Reading a minibinder's interface with an N-acetyltransferase domain

The surface the binder covers is made of helices, loops and a short stretch of strand, and it mixes hydrophobic side chains with charged and polar ones. It belongs to the target, an N-acetyltransferase domain-containing protein from Gammaproteobacteria. Every structure and binding effect described here is a computed prediction, not a measurement, and may be mistaken.

Target sequence: MKSNFIDKVKIEKAVIEDADALATLRTIAMQESLEAVGRFCPNRARERFLANFNPKNTKKLIIEGTLAGFYVLAEHPVHLLLDHLYIHPVFQGMNIGSFIMHKVIEIAEESGKEITLGALKKSKSNNFYLSHGFIKTHEGEFDNYYIYKIVK

Starting binder, 72 residues folded into three helices: NEELRRELEALIKMYLRLHVRYMFGGSPEAKKKANAAMKAAKAAIKEMSPEELQEQIKRMRKMIRRLKKALQ

A model of the two together, with the target as the first chain:
């Protein structure tokens, strides 16, 4: 029996007033991954997010009137950057991330643009992106980098 | 499967209580947001298959163990 819960996930464009709520959600969602690599600093993570927050690239995920997640998809001339995809811990494992990923891949295929992203080393996100057809391209000091290529 | 739903609800409630204490010191504002998250989570639980419920129970137990350790 398949869940129809995904139909209840509302996607809304972010506004500048969302900055604090989204920064907090990101901190909540990243806590375990950052602690695993010894980099969890809530104030630094918050400051970096707020410095780069652009509501025009950001979509909120709303469940029953509650902020459940968000993602950032920045369009560049030749590629798409999936900068953030965060789901509140109590809503993880409910296919919400996969639902959003399929939407992002559809946008990429329609536009003919590849998707690039980074994921913290040793985080569960790495397996998530690999399972959606992303290919690792290189590593940085703290992140693995991935691409979703468009078949021409 | 009602037994699995009830178990998962109890685990999420426990997780949210511990999480509010660990991340926010138990502030009233954080408790209010956690209650809203609990209501939304109940809606999601009603739609889960038995397999999804079992997987989420396993995940929530792991998350609770980590929070309890961090709060010691």
């Amino acid at each position: 029996m398949k869940s129809n819960f995904i139909d209840k996930v509302k996607i809304e464009k972010a506004v500048i007033e969302d900055a604090d709520a989204l920064a907090t959600l990101r901190t909540i969602a990243m806590q375990e991954s950052l602690e695993a690599v010894g980099r969890f600093c809530p104030n630094r993570a918050r400051e970096r997010f707020l410095a780069n927050f652009n509501p025009k690239n950001t979509k909120k995920l709303i469940i029953e009137g509650t902020l459940a997640g968000f993602y950032v998809l920045a369009e560049h001339p030749v590629h798409l950057l999936l900068d953030h995809l965060y789901i509140h811990p109590v809503f993880q494992g409910m296919n919400i991330g996969s639902f959003i990923m399929h939407k992002v891949i559809e946008i990429a295929e329609e536009s003919g643009k590849e998707i690039t992203l980074g994921a913290l080393k040793k985080s569960k996100s790495n397996n998530f992106y690999l399972s959606h057809g992303f290919i690792k391209t290189h590593e940085g000091e703290f992140d693995n980098y991935y691409i979703y290529k468009i078949v021409k | 499967n009602e037994e699995l739903r009830r178990e998962l609800e109890a685990l999420i409630k426990m997780y949210l209580r511990l999480h509010v204490r660990y991340m926010f010191g138990g502030s009233p504002e954080a408790k209010k947001k956690a209650n809203a998250a609990m209501k939304a989570a109940k809606a999601a639980i009603k739609e889960m298959s038995p397999e999804e419920l079992q997987e989420q129970i396993k995940r929530m137990r792991k998350m609770i163990r980590r929070l309890k350790k961090a709060l010691q």

Each mutant carries one or more swaps in the binder and is compared with the parent, meaning the best design up to that point. The first parent is the starting binder.

1. What does A43->I do in the binder's second helix? Predicted affinity is lower. The alanine rests against target E64, and the isoleucine keeps that contact while also reaching target K8. Elsewhere, binder Y22 loses its hydrogen bond to target E35. That loss may outweigh the added contact, though it is unclear how the swap would cause it. The parent stays as it is.

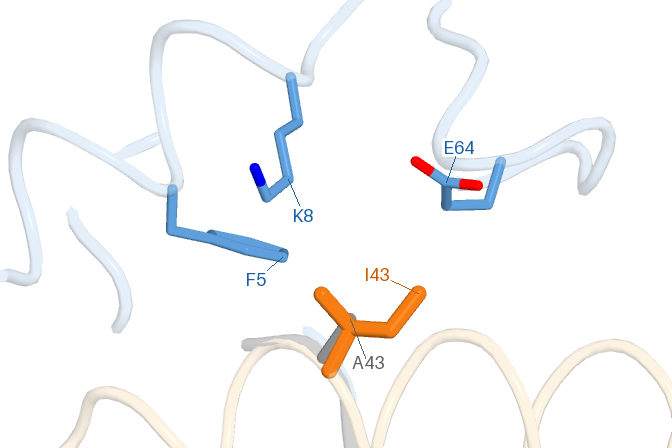
A43->I beside target F5, K8 and E64, with the old side chain in gray, the new one in orange and the target's residues in blue. Each close-up shows one of several predicted models, with close polar atoms joined by dashes; a bond that most other predictions lack is treated as absent in the text.

2. How does the pair F24->Y/E47->H fare? The modelled interaction gets much weaker, and neither swap is kept. In the first helix, F24 lies against target T24 and I28, whereas the tyrosine, with its polar hydroxyl, holds only T24. In the second helix, E47 touches target F5 and makes a backbone hydrogen bond to S3; the histidine gives up both and leans on target K8. Either change could be costly, and this mutant cannot separate them.

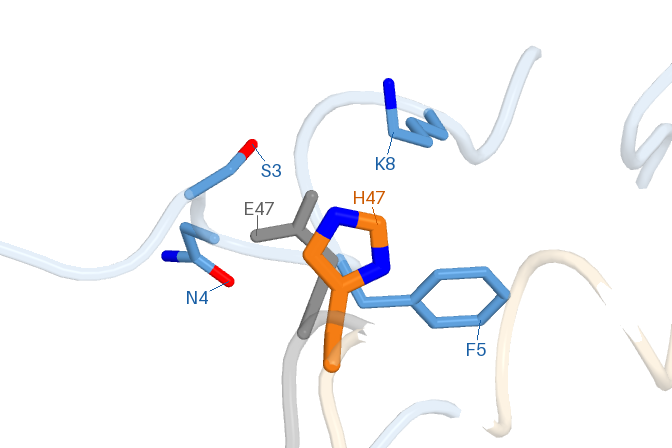
E47->H with target S3, N4, F5 and K8.

3. What follows from A44->L, in the second helix? This mutant ranks higher and becomes the parent. The alanine reaches target F5 and M94. Leucine keeps these and extends to K8, I63 and F91, so it probably fills a largely hydrophobic hollow that a methyl group leaves partly empty. Binder E47 slips off target F5, but the design improves nonetheless.

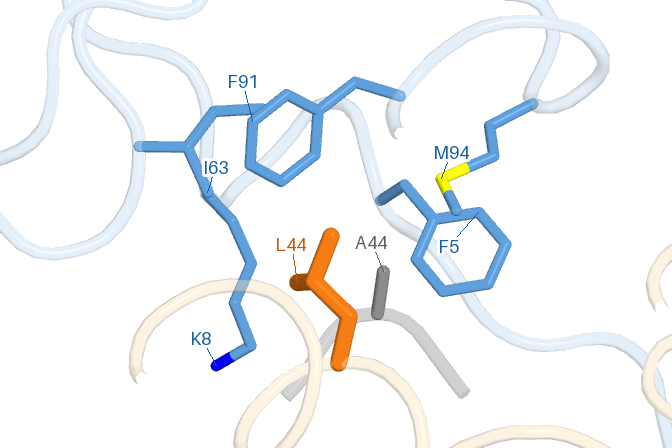
A44->L among target F5, K8, I63, F91 and M94.

4. Does A70->K, near the end of the third helix, make a difference? Yes, predicted affinity is higher, and the lysine is carried forward. The alanine has no lasting contact with the target. The long, positively charged lysine reaches target E35 and forms a salt bridge, which likely explains the gain: it puts an unused position to work against an acidic part of the surface.

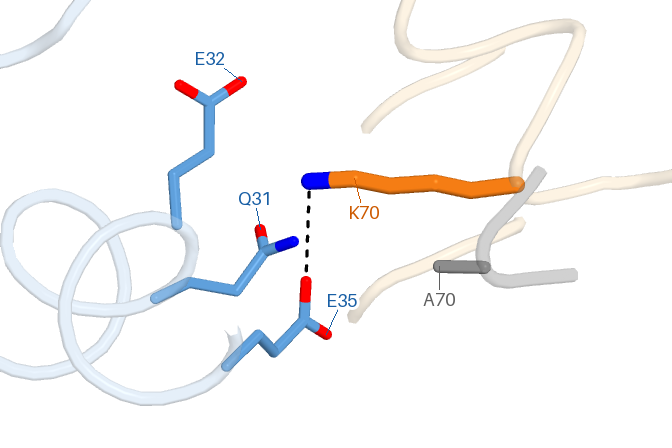
A70->K with target Q31, E32 and E35.

5. What happens with A40->G, in the second helix? The modelled interaction weakens, so the alanine stays. Its methyl group sits against target I63 and F91, while glycine only grazes these and the nearby E64 and T66. Binder K33 gains a salt bridge to target D20, but the mutant still falls behind. The lost hydrophobic contact is a plausible cause, as is glycine's tendency to loosen a helix.

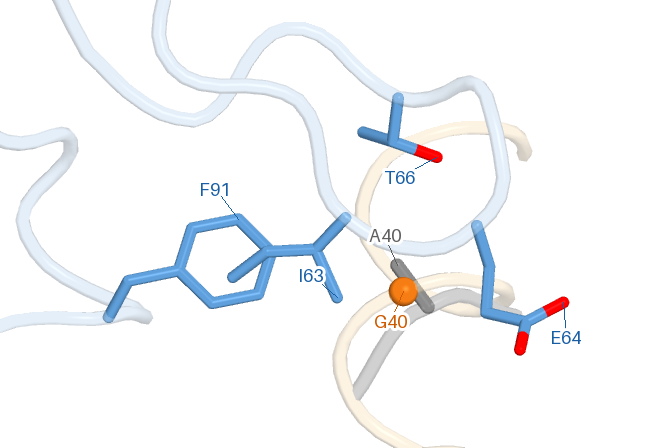
A40->G with target I63, E64, T66 and F91.

6. How does E52->Q in the third helix compare with the parent? It ranks about level, and the parent is retained. The glutamate hydrogen-bonds to target S3 and lies against F5. Glutamine, similar in size but uncharged, keeps only the contact with F5. Neither the charge nor that hydrogen bond seems to contribute much.

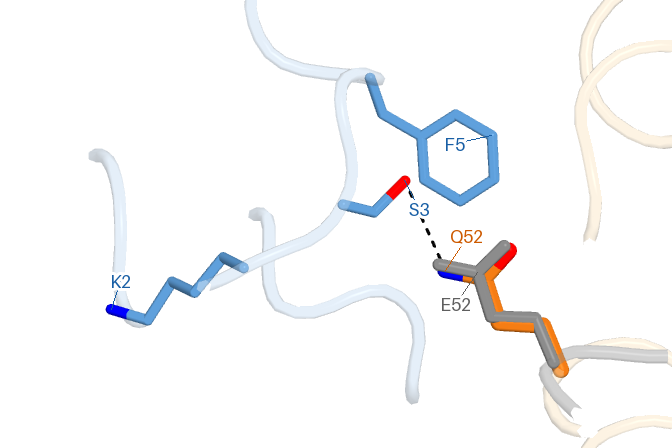
E52->Q with target K2, S3 and F5.

7. What is the effect of I12->V in the first helix? Predicted affinity is essentially unchanged. Isoleucine rests on target V90, and valine, one carbon smaller, just brushes it. Binder R59 gains a hydrogen bond to target Q92 and loses one to the backbone of V90, while binder Q56 loses its bond to the backbone of target G93. These shifts add up to no clear difference, and the swap is not adopted.

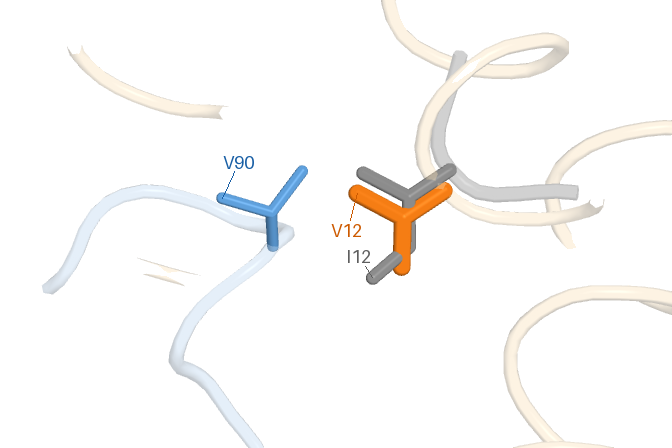
I12->V next to target V90.

8. Where does H19->M/A43->V rank? It ranks above the parent, and both swaps are carried forward. In the first helix, methionine takes over histidine's contact with target I28, offering a more hydrophobic partner. At binder position 43, valine keeps target E64 and adds K8. Elsewhere, binder Y22 meets target F40, binder F24 meets target T27, and binder K33 forms a salt bridge with target D20. Binder Q56 leaves target M94, and binder R59 loses its hydrogen bond to the backbone of target V90. Neither swap can take the credit alone. Isoleucine at 43 also reached K8 yet ranked lower, so that contact is no guarantee of a gain.

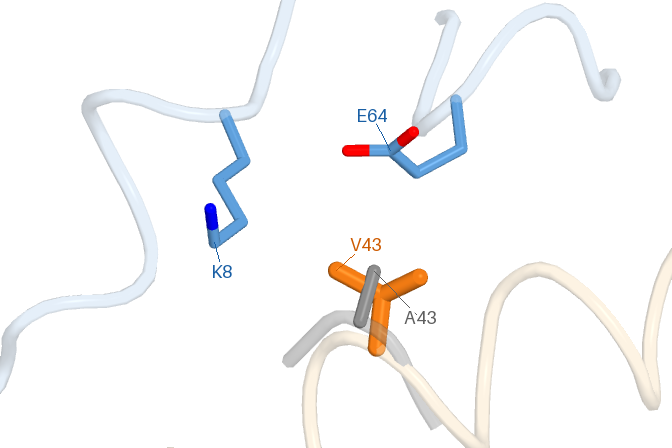
A43->V with target K8 and E64.

9. What does I12->V do on this new parent? Once again, the modelled interaction is about as strong as before. This time the valine stays properly in contact with target V90, as the isoleucine does. The position appears to accept either branched hydrophobic side chain, and I12 remains.

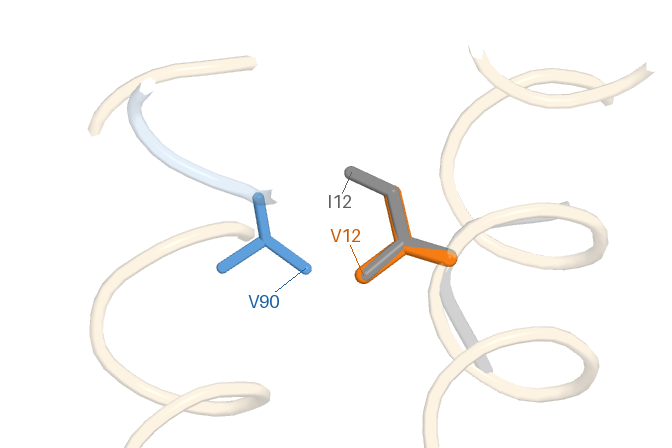
I12->V in the new parent, with target V90.

10. Does R21->I, in the first helix, change the picture? The ranking hardly moves, and the arginine stays. Neither side chain makes a persistent contact with the target, which probably explains why trading a charge for a hydrophobic group matters so little. Binder A40 loses touch with target I63, at no evident cost.

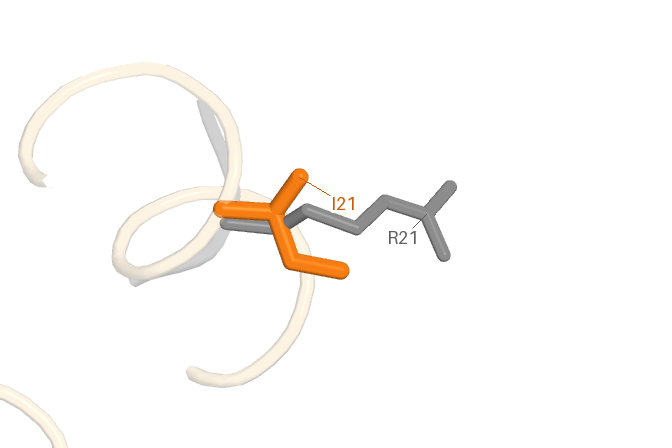
R21->I, with no target residue close enough to be drawn.

11. What comes of the charge reversal K33->E in the second helix? Predicted affinity stays about the same. The lysine forms a salt bridge with target D20 and lies along target A21 and T24. Glutamate gives these up and hydrogen-bonds to target H88 instead. The new bond may compensate, or the old contacts may be worth little. The parent keeps K33.

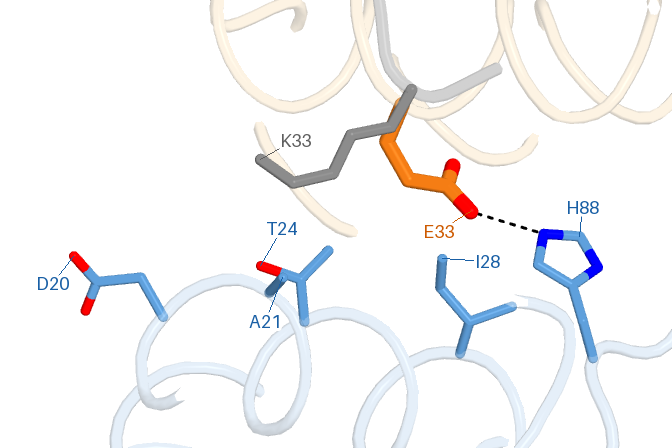
K33->E with target D20, A21, T24, I28 and H88.

12. How does the third helix respond to E55->Q/R66->Q? The mutant ranks alongside the parent and does not replace it. E55 has no regular partner on the target, and its replacement only skims target G93. R66 forms a salt bridge with target E32, which the neutral glutamine hardly reaches. Binder A40 also loses target I63. The bridge looks dispensable, although the other swap could be masking its loss.

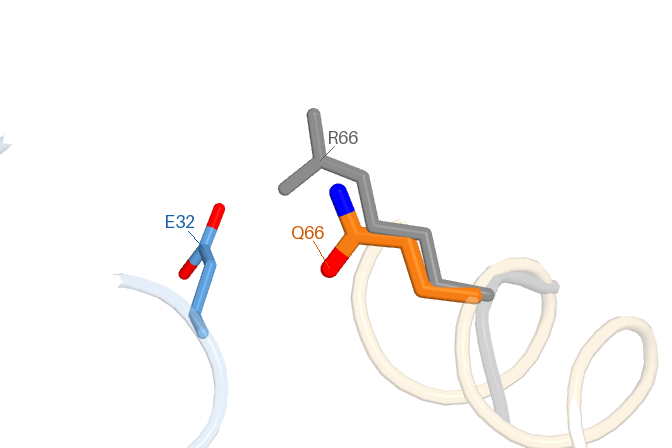
R66->Q with target E32.

13. What about V43->L/M60->V? The modelled interaction is neither clearly stronger nor weaker, and the parent stands. Leucine at binder position 43 keeps target E64 but lets go of K8. In the third helix, M60 makes only glancing contact with target P89, and valine has no consistent contact at all. Binder A40 also loses target I63, and binder M48 loses target M94. The contacts do not explain why these losses cost so little.

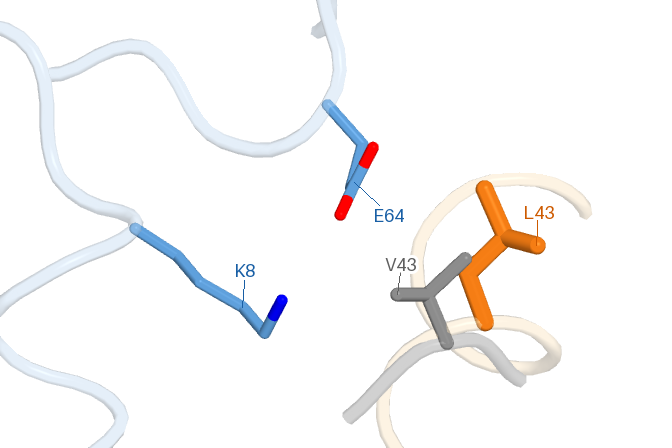
V43->L with target K8 and E64.

14. What results from E47->D in the second helix? There is no real change in predicted affinity, so E47 stays. In this parent, the glutamate lies against target K8 and forms a salt bridge with it. The shorter aspartate gives up the close packing, but keeps the bridge and makes a backbone hydrogen bond to target S3. Either acid seems to serve beside this lysine.

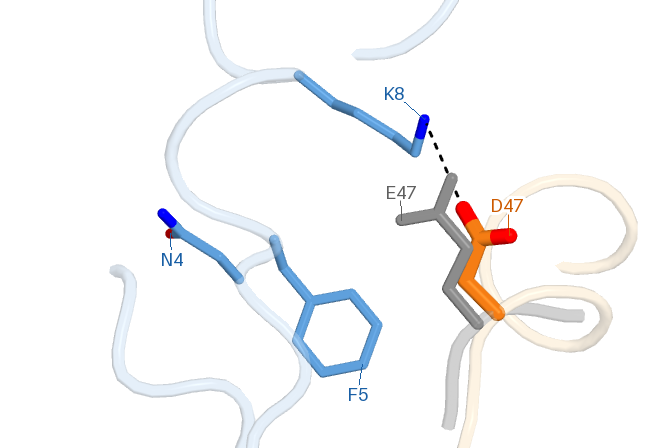
E47->D with target N4, F5 and K8.

15. How does M23->I in the first helix perform? It ranks about even with the parent and is not taken up. Methionine touches target I28, Q31 and F40. Isoleucine keeps them all and adds P42, while binder Y22 loses target F40. The gain and loss may cancel, and both hydrophobic shapes appear to suit this patch.

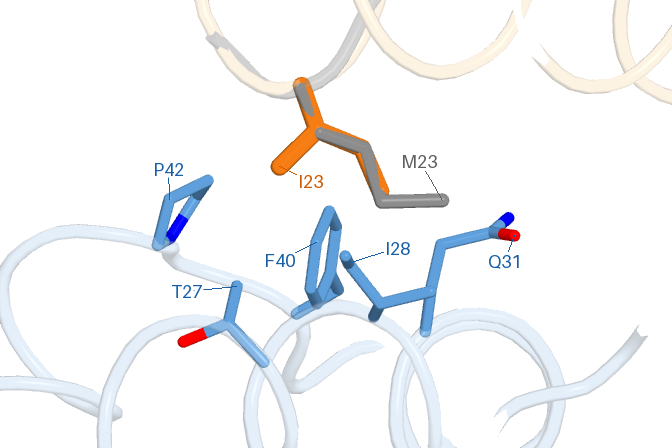
M23->I with target T27, I28, Q31, F40 and P42.

16. What does L16->D do in the first helix? Predicted affinity is far lower, and the leucine stays. It sits against target V90, whereas aspartate makes only faint contact with V90 and H88. Binder F24 also loses target T27, and binder K33 loses target A21. The likely trouble is that a short, charged side chain cannot cover the hydrophobic valine and is costly to shield from water.

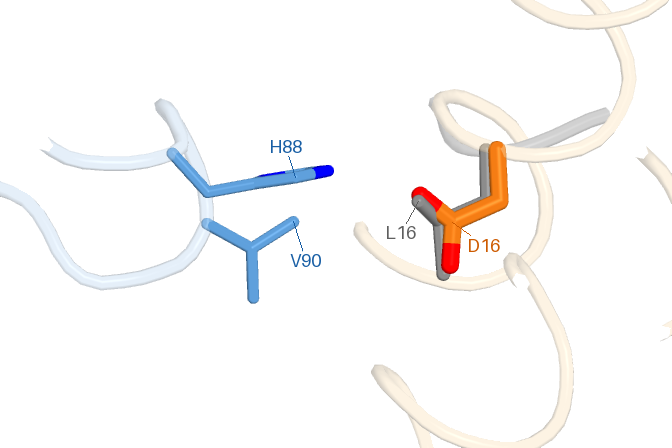
L16->D with target H88 and V90.

The best design overall is mutant 8, which carries H19->M/A43->V/A44->L/A70->K. It ranks far higher than the starting binder, and its interface is predicted with confidence.

Final binder sequence: NEELRRELEALIKMYLRLMVRYMFGGSPEAKKKANAAMKAAKVLIKEMSPEELQEQIKRMRKMIRRLKKKLQ

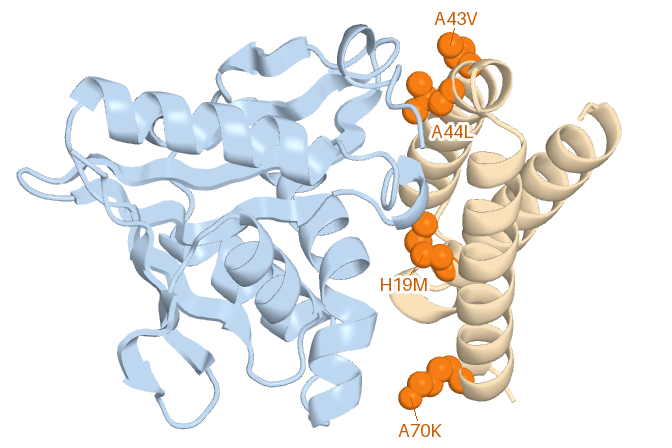
The whole final complex, with the target in pale blue, the binder in pale orange and the side chains that differ from the start as orange spheres.

What, then, does this target want from a binder? The predictions favor hydrophobic cover over several patches. Binder I12, Y15 and L16 gather around target V90, where valine also serves at position 12 but aspartate at 16 is heavily penalized. Binder M19, M23 and F24 cover target I28 and its neighbors, with isoleucine an acceptable alternative at 23. Leucine at binder position 44 fills the hollow lined by target F5, I63, F91 and M94, and alanine is preferred to glycine nearby at 40. Valine at 43 is favored in company with methionine at 19, though neither was tried alone.

Among the polar contacts, the best supported is a lysine at binder position 70, facing target E35. Either acid suits position 47 beside target K8, and binder Y22, Q56 and R59 supply hydrogen bonds whose worth was not directly tested. The charges at binder positions 21, 33, 52, 55 and 66 appear to matter little. The predictions argue against a negative charge at 16, glycine at 40, isoleucine at 43 as tried in the starting binder, and the combination of tyrosine at 24 with histidine at 47.